A nanobody against a ribonuclease P protein component

A phenylalanine projecting from a helix, with a lysine beside it, marked the binding site on the ribonuclease P protein component of a Planctomycetota bacterium. The binder was a nanobody (VHH) of 114 residues. All structures, and all gains and losses in binding, were computed rather than measured.

Target sequence: MHEYVADNKLRKEEKLLTRAQFDVVFKGGRSAGNKRLVVHCIENQLGHPRLGLVVSTRFGNAVERNRFKRRIREVFRTHKSDIGSHDVVVLPSKRPESRTSTFDELGESLMKLIQKLASSDVQPT

Starting nanobody: DVQLQESGGGLVQAGGSLRLSCAASGSDYSFAEMGWWRQAPGKEREFVARIVTDGYTYLADSVKGRFTISIDSAENTLALQMNRLKPEDTAVYYCFAIGDGQYWGQGTQVTVSS

Predicted starting complex, target first:
């Protein structure tokens, strides 16, 4: 097993790529949303996070969808240690704030949702 | 604000069918996701089915082929058609929705007898 070292790159092993990988998150994971994002999250056993993105054509045109994806990938790349060993699927909210928020607002929104979902998995009493 | 109301639960013999409905009321909004979870006595709440944006549907393996999830956009209601019911499907079924927050209904009891 290769030791995982967090950096600011989005590597292939840090992406959810297959239908089966997405299905695991959607079927077994927990989810939460706010006015900007919907996040699905499940613990993995890889020692590093993975990101999946679902952005439908109803969200916007190709330029708008790619802008959303780039911004979420940027937040993910720079917060990997805070996310930890979780598979995370992110969708835009249907509210206008998913398109109109600043990068910082979007990033704070994403990390708050992830923290909420990851806490439930990690701290039994 | 937003309220989800389940209906259609009840007692049914094994092999039978039930159709659950979930109506959303309250503020004008649109959900990115709606679905169903269930909780049997003494067990944790488990995923049953969901519809995600653009109408992609996901069903738990234990109900695949027997349950169908749908949205009636004309009535803004979520439905769960449950066929070939088994005693292990006995649970309280909860509607959930995700939009600008996460919302749950109060649940409807489904009991499947032998």
């Amino acid at each position: 097993m290769h030791e995982y070292v967090a950096d600011n790159k989005l590597r292939k092993e840090e992406k959810l790529l297959t239908r089966a990988q997405f299905d695991v998150v959607f079927k077994g994971g927990r989810s939460a949303g706010n006015k900007r994002l919907v996040v699905h999250c499940i613990e993995n056993q890889l020692g590093h996070p993975r990101l999946g993105l679902v952005v439908s054509t109803r969200f916007g045109n190709a330029v708008e969808r790619n802008r959303f994806k780039r911004r979420i990938r940027e937040v993910f790349r720079t917060h990997k240690s805070d996310i930890g060993s979780h598979d995370v699927v992110v969708l835009p909210s249907k509210r206008p704030e998913s398109r109109t928020s600043t990068f910082d607002e979007l990033g704070e929104s994403l990390m708050k949702l992830i923290q909420k979902l990851a806490s439930s998995d990690v701290q039994p009493t | 604000d937003v309220q989800l109301q389940e209906s259609g639960g009840g007692l049914v013999q094994a092999g039978g069918s039930l159709r659950l409905s979930c109506a959303a009321s309250g503020s004008d909004y649109s959900f990115a996701e709606m679905g169903w979870w269930r909780q049997a006595p003494g067990k944790e709440r488990e995923f049953v089915a969901r519809i995600v944006t653009d109408g992609y549907t996901y069903l738990a393996d234990s109900v695949k082929g027997r349950f169908t999830i749908s949205i009636d956009s004309a009535e803004n209601t979520l439905a769960l058609q449950m066929n070939r019911l088994k005693p292990e499907d006995t649970a309280v079924y909860y509607c959930f929705a995700i939009g600008d927050g996460q919302y749950w209904g109060q649940g409807t009891q489904v009991t499947v007898s032998s």

Numbering ran sequentially along each chain and followed no antibody scheme. In the starting model, the phenylalanine, target F26, met R50, V52 and Y58 of the binder's CDR2 loop, while target K27 lay against framework F47 and paired with framework D61. CDR1 formed hydrogen bonds to target H40 and K94, and CDR3 reached target S31, K35, V38 and R95. Each variant was made from the running best, initially this design.

The first variant changed S to T at position 30, E to W at position 33 and L to I at position 59, and predicted affinity decreased sharply. In CDR1, E33 had hydrogen-bonded to target H40, whereas binder S30 and L59 had only grazed target K94 and K27. The variant could not be placed reliably on the target. Tryptophan may have been too bulky beside the histidine, but no edit was isolated.

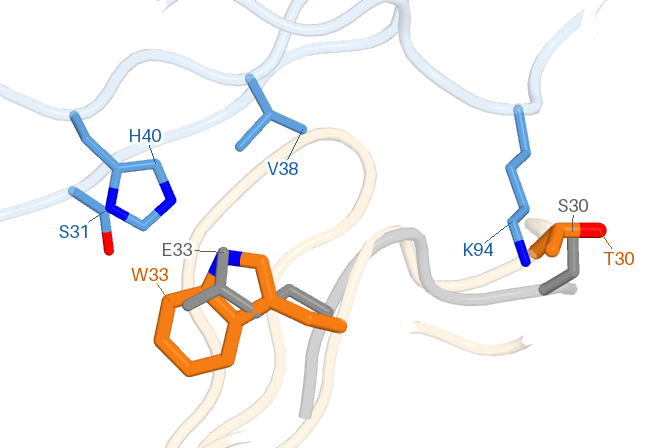
E to W at position 33 and S to T at position 30, overlaid on the earlier pose, with old side chains gray, new ones orange and target S31, V38, H40 and K94 blue. Throughout, dashed lines are the polar contacts of just the one model drawn; a bond that most other predictions lack is treated as absent in the text.

With S to G at position 30, computed affinity improved over the running best. The CDR1 serine had made little contact with target K94, and glycine made no lasting contact, but neighbouring Y29 gained packing against target P96. A more flexible backbone may have let that ring settle onto the proline. The edit was carried forward.

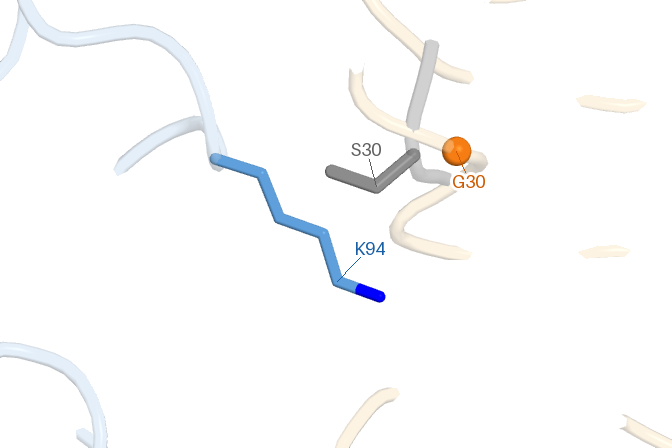
S to G at position 30, beside target K94.

The variant with D to Y at position 100 was modelled as a much worse binder than the running best. The CDR3 aspartate had rested against target K35 and formed a salt bridge with target R95. With tyrosine, no dependable binding mode emerged, plausibly because a large neutral ring suited this basic patch less well than a small acid.

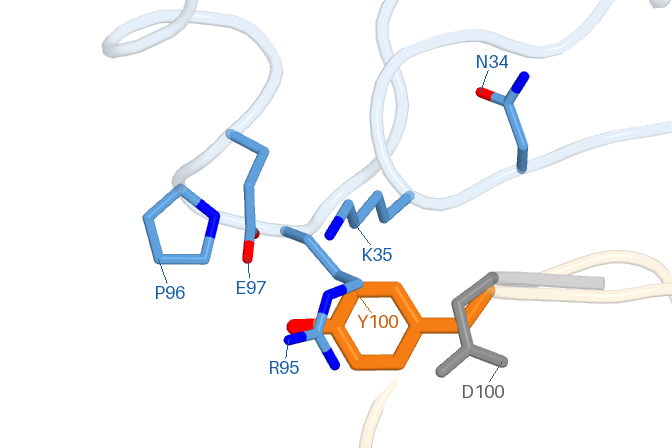
D to Y at position 100, overlaid on the earlier pose near target N34, K35 and R95.

Y to H at position 58 was predicted to be highly detrimental to binding. The CDR2 tyrosine had leaned on target F26, and with histidine the binder's placement became uncertain. A smaller, more polar ring was probably a poorer partner for the phenylalanine.

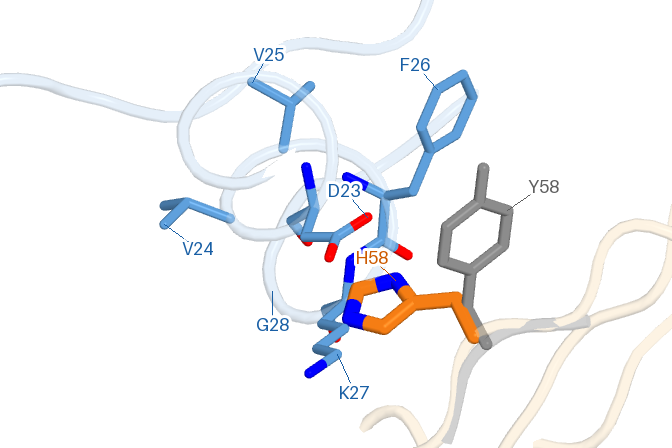
Y to H at position 58, overlaid on the earlier pose near target D23, F26 and K27.

For Y to E at position 29, I to Y at position 98 and G to A at position 101, expected binding strength was far lower than for the running best. Binder Y29 had covered target R95 and P96. In CDR3, I98 had fitted against target A32 and V38, and G101 had skimmed target G33 and N34. The variant had no convincing fit, which could reflect lost ring packing, crowding of CDR3 or both.

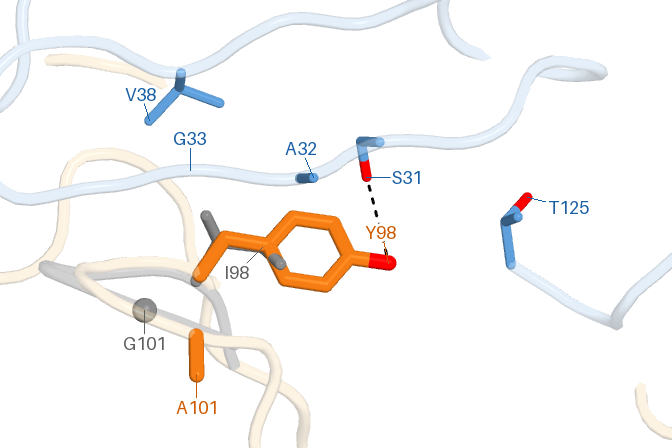
I to Y at position 98 and G to A at position 101, with target A32, G33 and V38.

The pairing of I to L at position 98 with D to A at position 100 was computed to be strongly affinity-reducing. No reliable complex remained. Leucine altered the branching of the side chain facing target A32 and V38, and alanine removed the charge that had paired with target R95, so either could have been responsible.

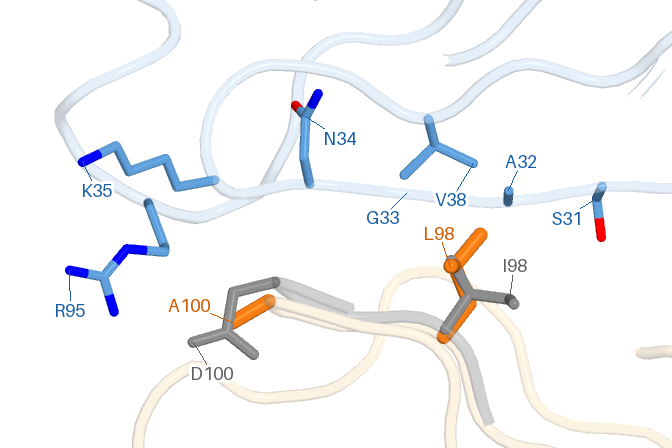
I to L at position 98 and D to A at position 100, overlaid on the earlier pose near target A32, K35, V38 and R95.

After R to W at position 50, predicted affinity fell steeply. This CDR2 arginine had hydrogen-bonded to the backbone of target F26 and G29 and to target S31. The variant's orientation was unresolved, probably because a rigid indole could not reproduce arginine's reach and spread of hydrogen-bond donors.

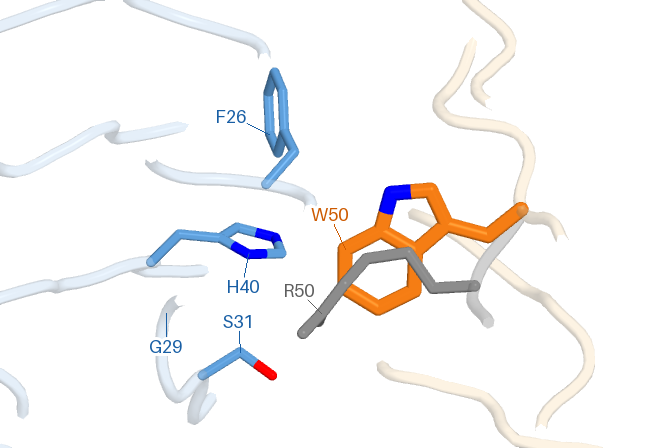
R to W at position 50, with target F26, G29, S31 and H40.

With E to V at position 33 and T to L at position 53, modelled affinity was greatly diminished. Binder E33 had hydrogen-bonded to target S31 and H40, while T53 in CDR2 had lightly touched target S56 and L91. Both polar side chains became hydrophobic, and no trustworthy pose was found in this background. The contacts did not establish which edit mattered.

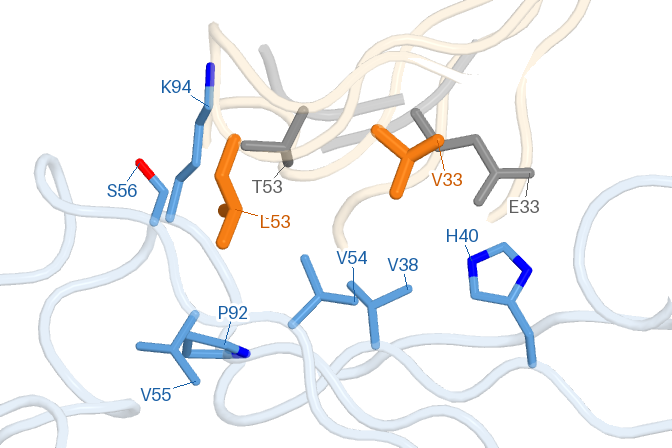
T to L at position 53 and E to V at position 33, with target V38, H40, V54 and S56.

A variant with D to N at position 54, Y to G at position 58 and I to L at position 98 looked, in prediction, like a far weaker binder. Binder D54 had hydrogen-bonded to target S56 and formed a salt bridge with target R58. The edits neutralized that acid, removed a ring from beside target F26 and reshaped the side chain facing target V38. Any of these could have left the complex as poorly defined as it was.

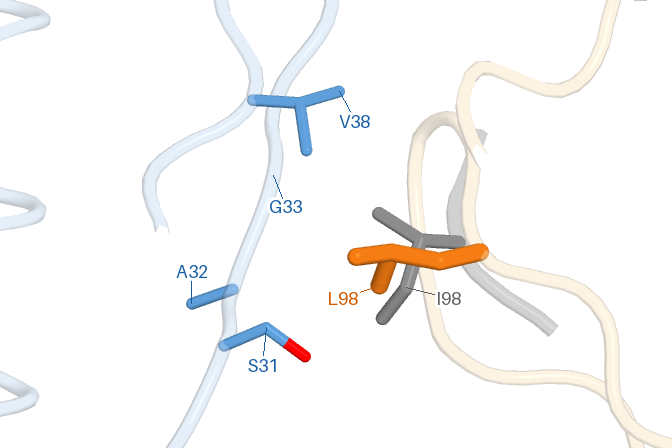
I to L at position 98, with target S31, A32, G33 and V38.

Y to F at position 58 was predicted to harm binding severely. Phenylalanine retained the ring that had met target F26, yet the binder could no longer be positioned with confidence. This suggested a role for the tyrosine hydroxyl, although the packing contact did not explain it.

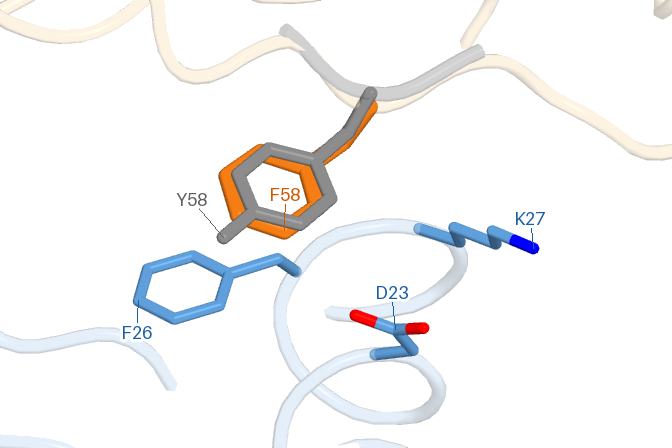
Y to F at position 58, overlaid on the earlier pose near target D23, F26 and K27.

Computed binding strength for I to F at position 98 was much lower than for the running best. Isoleucine's fit against target A32 and V38 gave way to an uncertain pose. Hydrophobicity alone appeared insufficient, and this strand surface may have needed a compact, branched side chain.

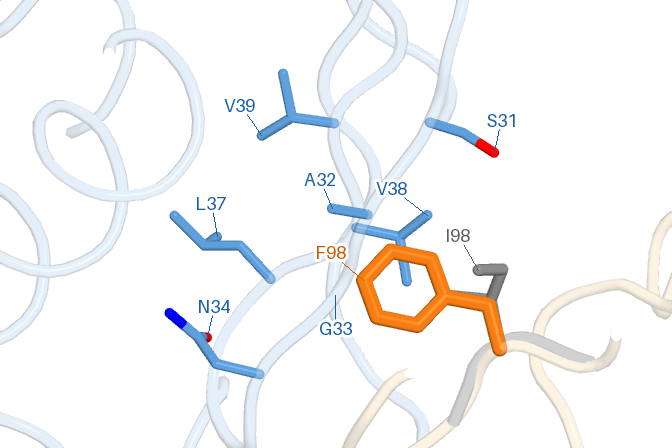
I to F at position 98, overlaid on the earlier pose near target A32, G33 and V38.

Together, F to R at position 31, Y to K at position 58 and F to Y at position 96 were predicted to be affinity-reducing. Binder F31 had made a backbone hydrogen bond to target K94, whereas R31 only brushed target V38. Binder K58 gave up target F26 for a marginal contact with K27, and Y96 lost a faint contact with target S31. The pose shifted, bringing binder Y56 onto target F26 and binder G99 into a backbone hydrogen bond with target G33. These gains apparently did not offset the losses, which extended to contacts with target P96 and R58.

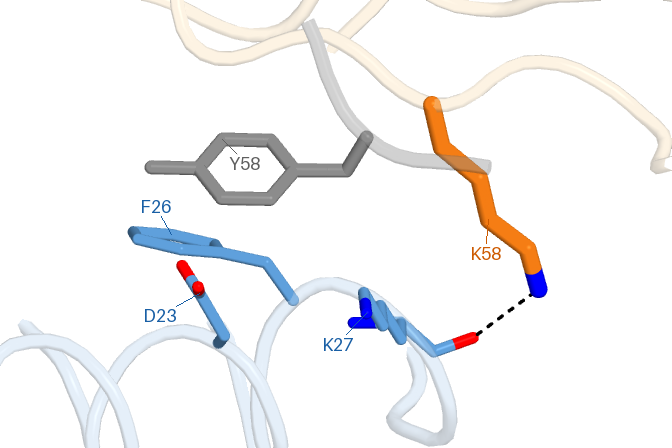
Y to K at position 58, with target D23, F26 and K27.

With Y to L at position 29 and G to P at position 101, expected affinity decreased, and the binding mode was unclear. Leucine lacked the flat ring that had covered target R95 and P96, and proline may have constrained CDR3 beside target G33 and N34. Their effects were not separated.

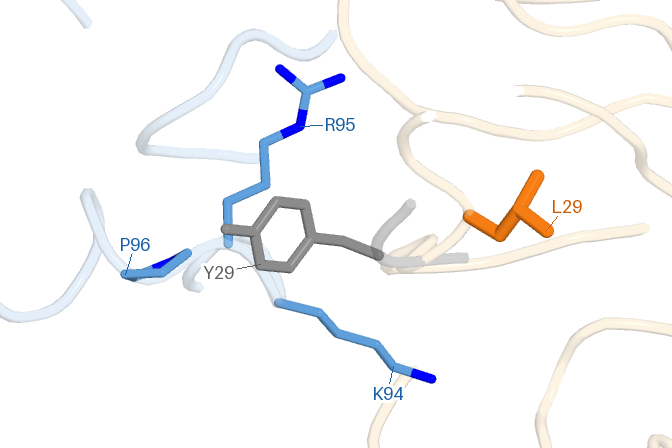
Y to L at position 29, with target K94, R95 and P96.

Following E to V at position 33 and Q to E at position 102, predicted affinity improved over the running best. Valine traded the hydrogen bonds to target S31 and H40 for light contact with V38 and H40. In CDR3, where glutamine had only skimmed the target, E102 lay against target A32, hydrogen-bonded to the G33 backbone and formed a salt bridge with K116. Framework W37 gained contact with target T125, while binder R50 lost its bond to target G29. The new charge pair was a plausible contributor, though not isolated, and both edits were kept.

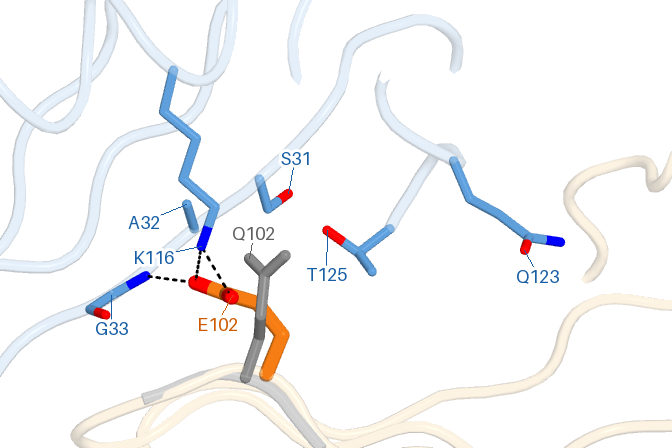
Q to E at position 102, with target A32, G33, K116 and T125.

The variant with G to E at position 55 was modelled as a much better binder than the running best. This CDR2 glycine had made no persistent contact, whereas glutamate formed a salt bridge with target R58. Binder D54 lost its packing against target S56 but paired with target K94, which binder Y29 now also touched. The added acid seemed to let the loop engage both basic residues at once. This variant became the running best.

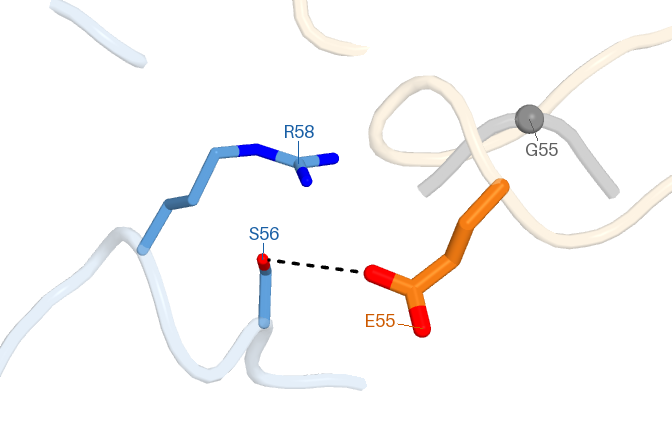
G to E at position 55, with target S56 and R58.

E to W at position 102 was predicted to be strongly detrimental. Tryptophan replaced none of glutamate's contacts with target A32, G33 and K116. Binder R50 and F96 also lost contacts with target T125, and binder D100 stopped packing against target K35, suggesting that the bulky ring disturbed more than its own position.

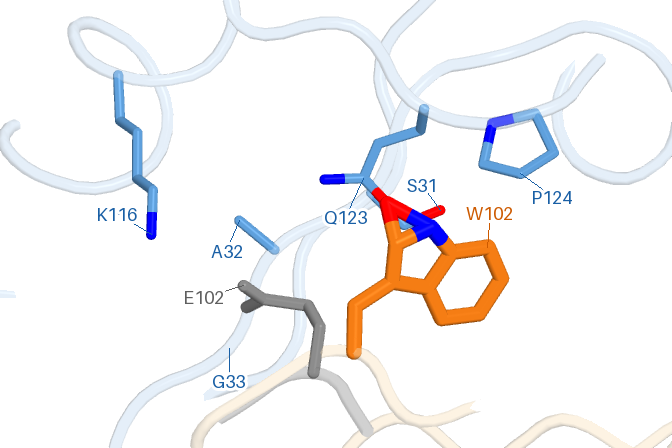
E to W at position 102, with target A32, G33 and K116.

For T to L at position 57 with D to Y at position 100, computed binding strength was lower than for the running best. In CDR2, the backbone hydrogen bond from T57 to target R19 dwindled to a glancing contact. Binder Y100 still lay against target K35 and R95 but could not form aspartate's salt bridge. Either polar loss could have accounted for the decline.

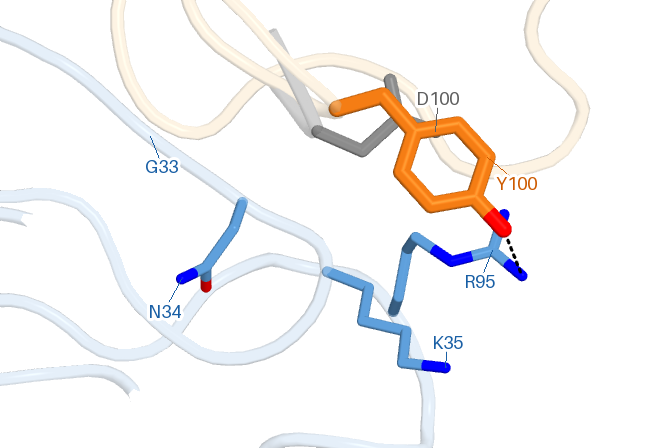
D to Y at position 100, with target N34, K35 and R95.

Y to F at position 29 was computed to be strongly affinity-reducing. Tyrosine had lain across target K94, R95 and P96, whereas phenylalanine held no stable contact. Binder Y58 gained a hydrogen bond to target D23, but binder R50 lost its packing with target F26 and its bond to H40, and binder T53 came away from target S56. The hydroxyl may have helped set the overall pose, although no hydrogen bond from it was evident.

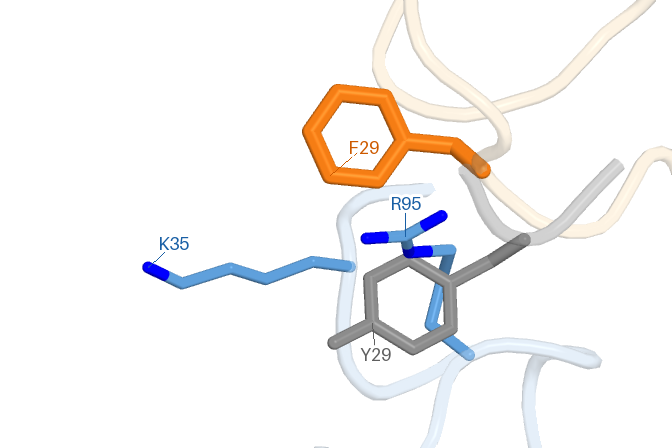
Y to F at position 29, with the earlier binder overlaid on the new pose near target K35 and R95.

With T to L at position 53, E to D at position 55 and E to S at position 102, predicted affinity increased. Leucine kept threonine's backbone hydrogen bond to target R58 and extended its packing from target S56 to V54, V55 and L91. Binder D55 preserved the salt bridge with target R58. Serine gave up the pairing with target K116 and only grazed S31 and A32, and CDR3 lost some packing against target S31, R95 and T125. However, binder L59, G99 and G101 gained backbone hydrogen bonds to target K27, N34 and G33, respectively. Broader hydrophobic contact and backbone pairing may together have outweighed the losses, and all three edits were kept.

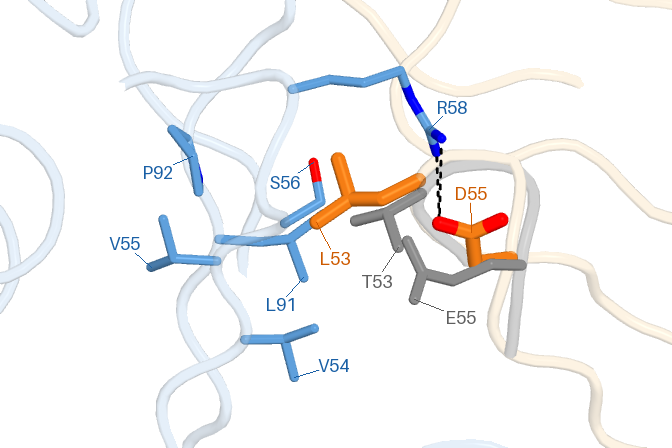
T to L at position 53 and E to D at position 55, with target V54, V55, S56, R58 and L91.

That variant was the best overall, with a confidently modelled interface and far better predicted binding than the start. Its net edits were S to G at position 30, E to V at position 33, T to L at position 53, G to D at position 55 and Q to S at position 102.

Final nanobody: DVQLQESGGGLVQAGGSLRLSCAASGSDYGFAVMGWWRQAPGKEREFVARIVLDDYTYLADSVKGRFTISIDSAENTLALQMNRLKPEDTAVYYCFAIGDGSYWGQGTQVTVSS

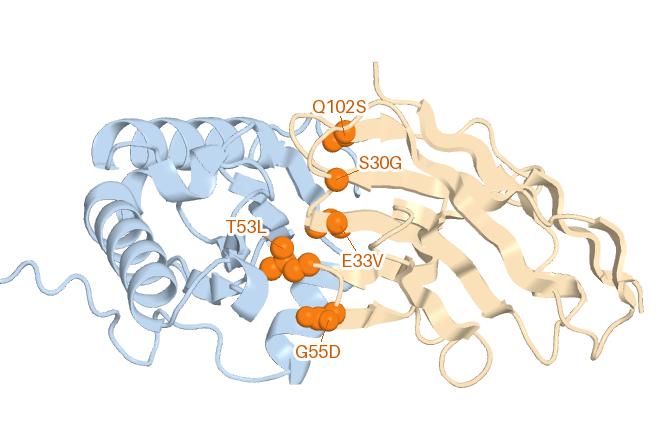
The whole final complex, with the target pale blue, the binder pale orange and side chains that differ from the start as orange spheres.

The predictions favored a binder that surrounded target F26 with arginine at position 50, valine at 52 and tyrosine at 58, and laid another tyrosine, at 29, across target K94 to P96, with glycine at 30 beside it. They also favored acids facing the site's basic residues: binder D54 at target K94, D61 at K27, D100 beside K35 and, most clearly, glutamate or aspartate at position 55 opposite R58. Aliphatic side chains at binder positions 33, 53 and 98 covered the target's strands, while CDR3 glycines 99 and 101 paired with its backbone.

Some preferences depended on context. Valine at 33 and leucine at 53 fared very poorly when introduced together, yet both appeared in the best design, and the salt bridge from position 102 was dispensable alongside other edits. The predictions argued against aromatic replacements at positions 50, 98, 100 and 102, and against replacing the tyrosine at either 29 or 58, even with phenylalanine.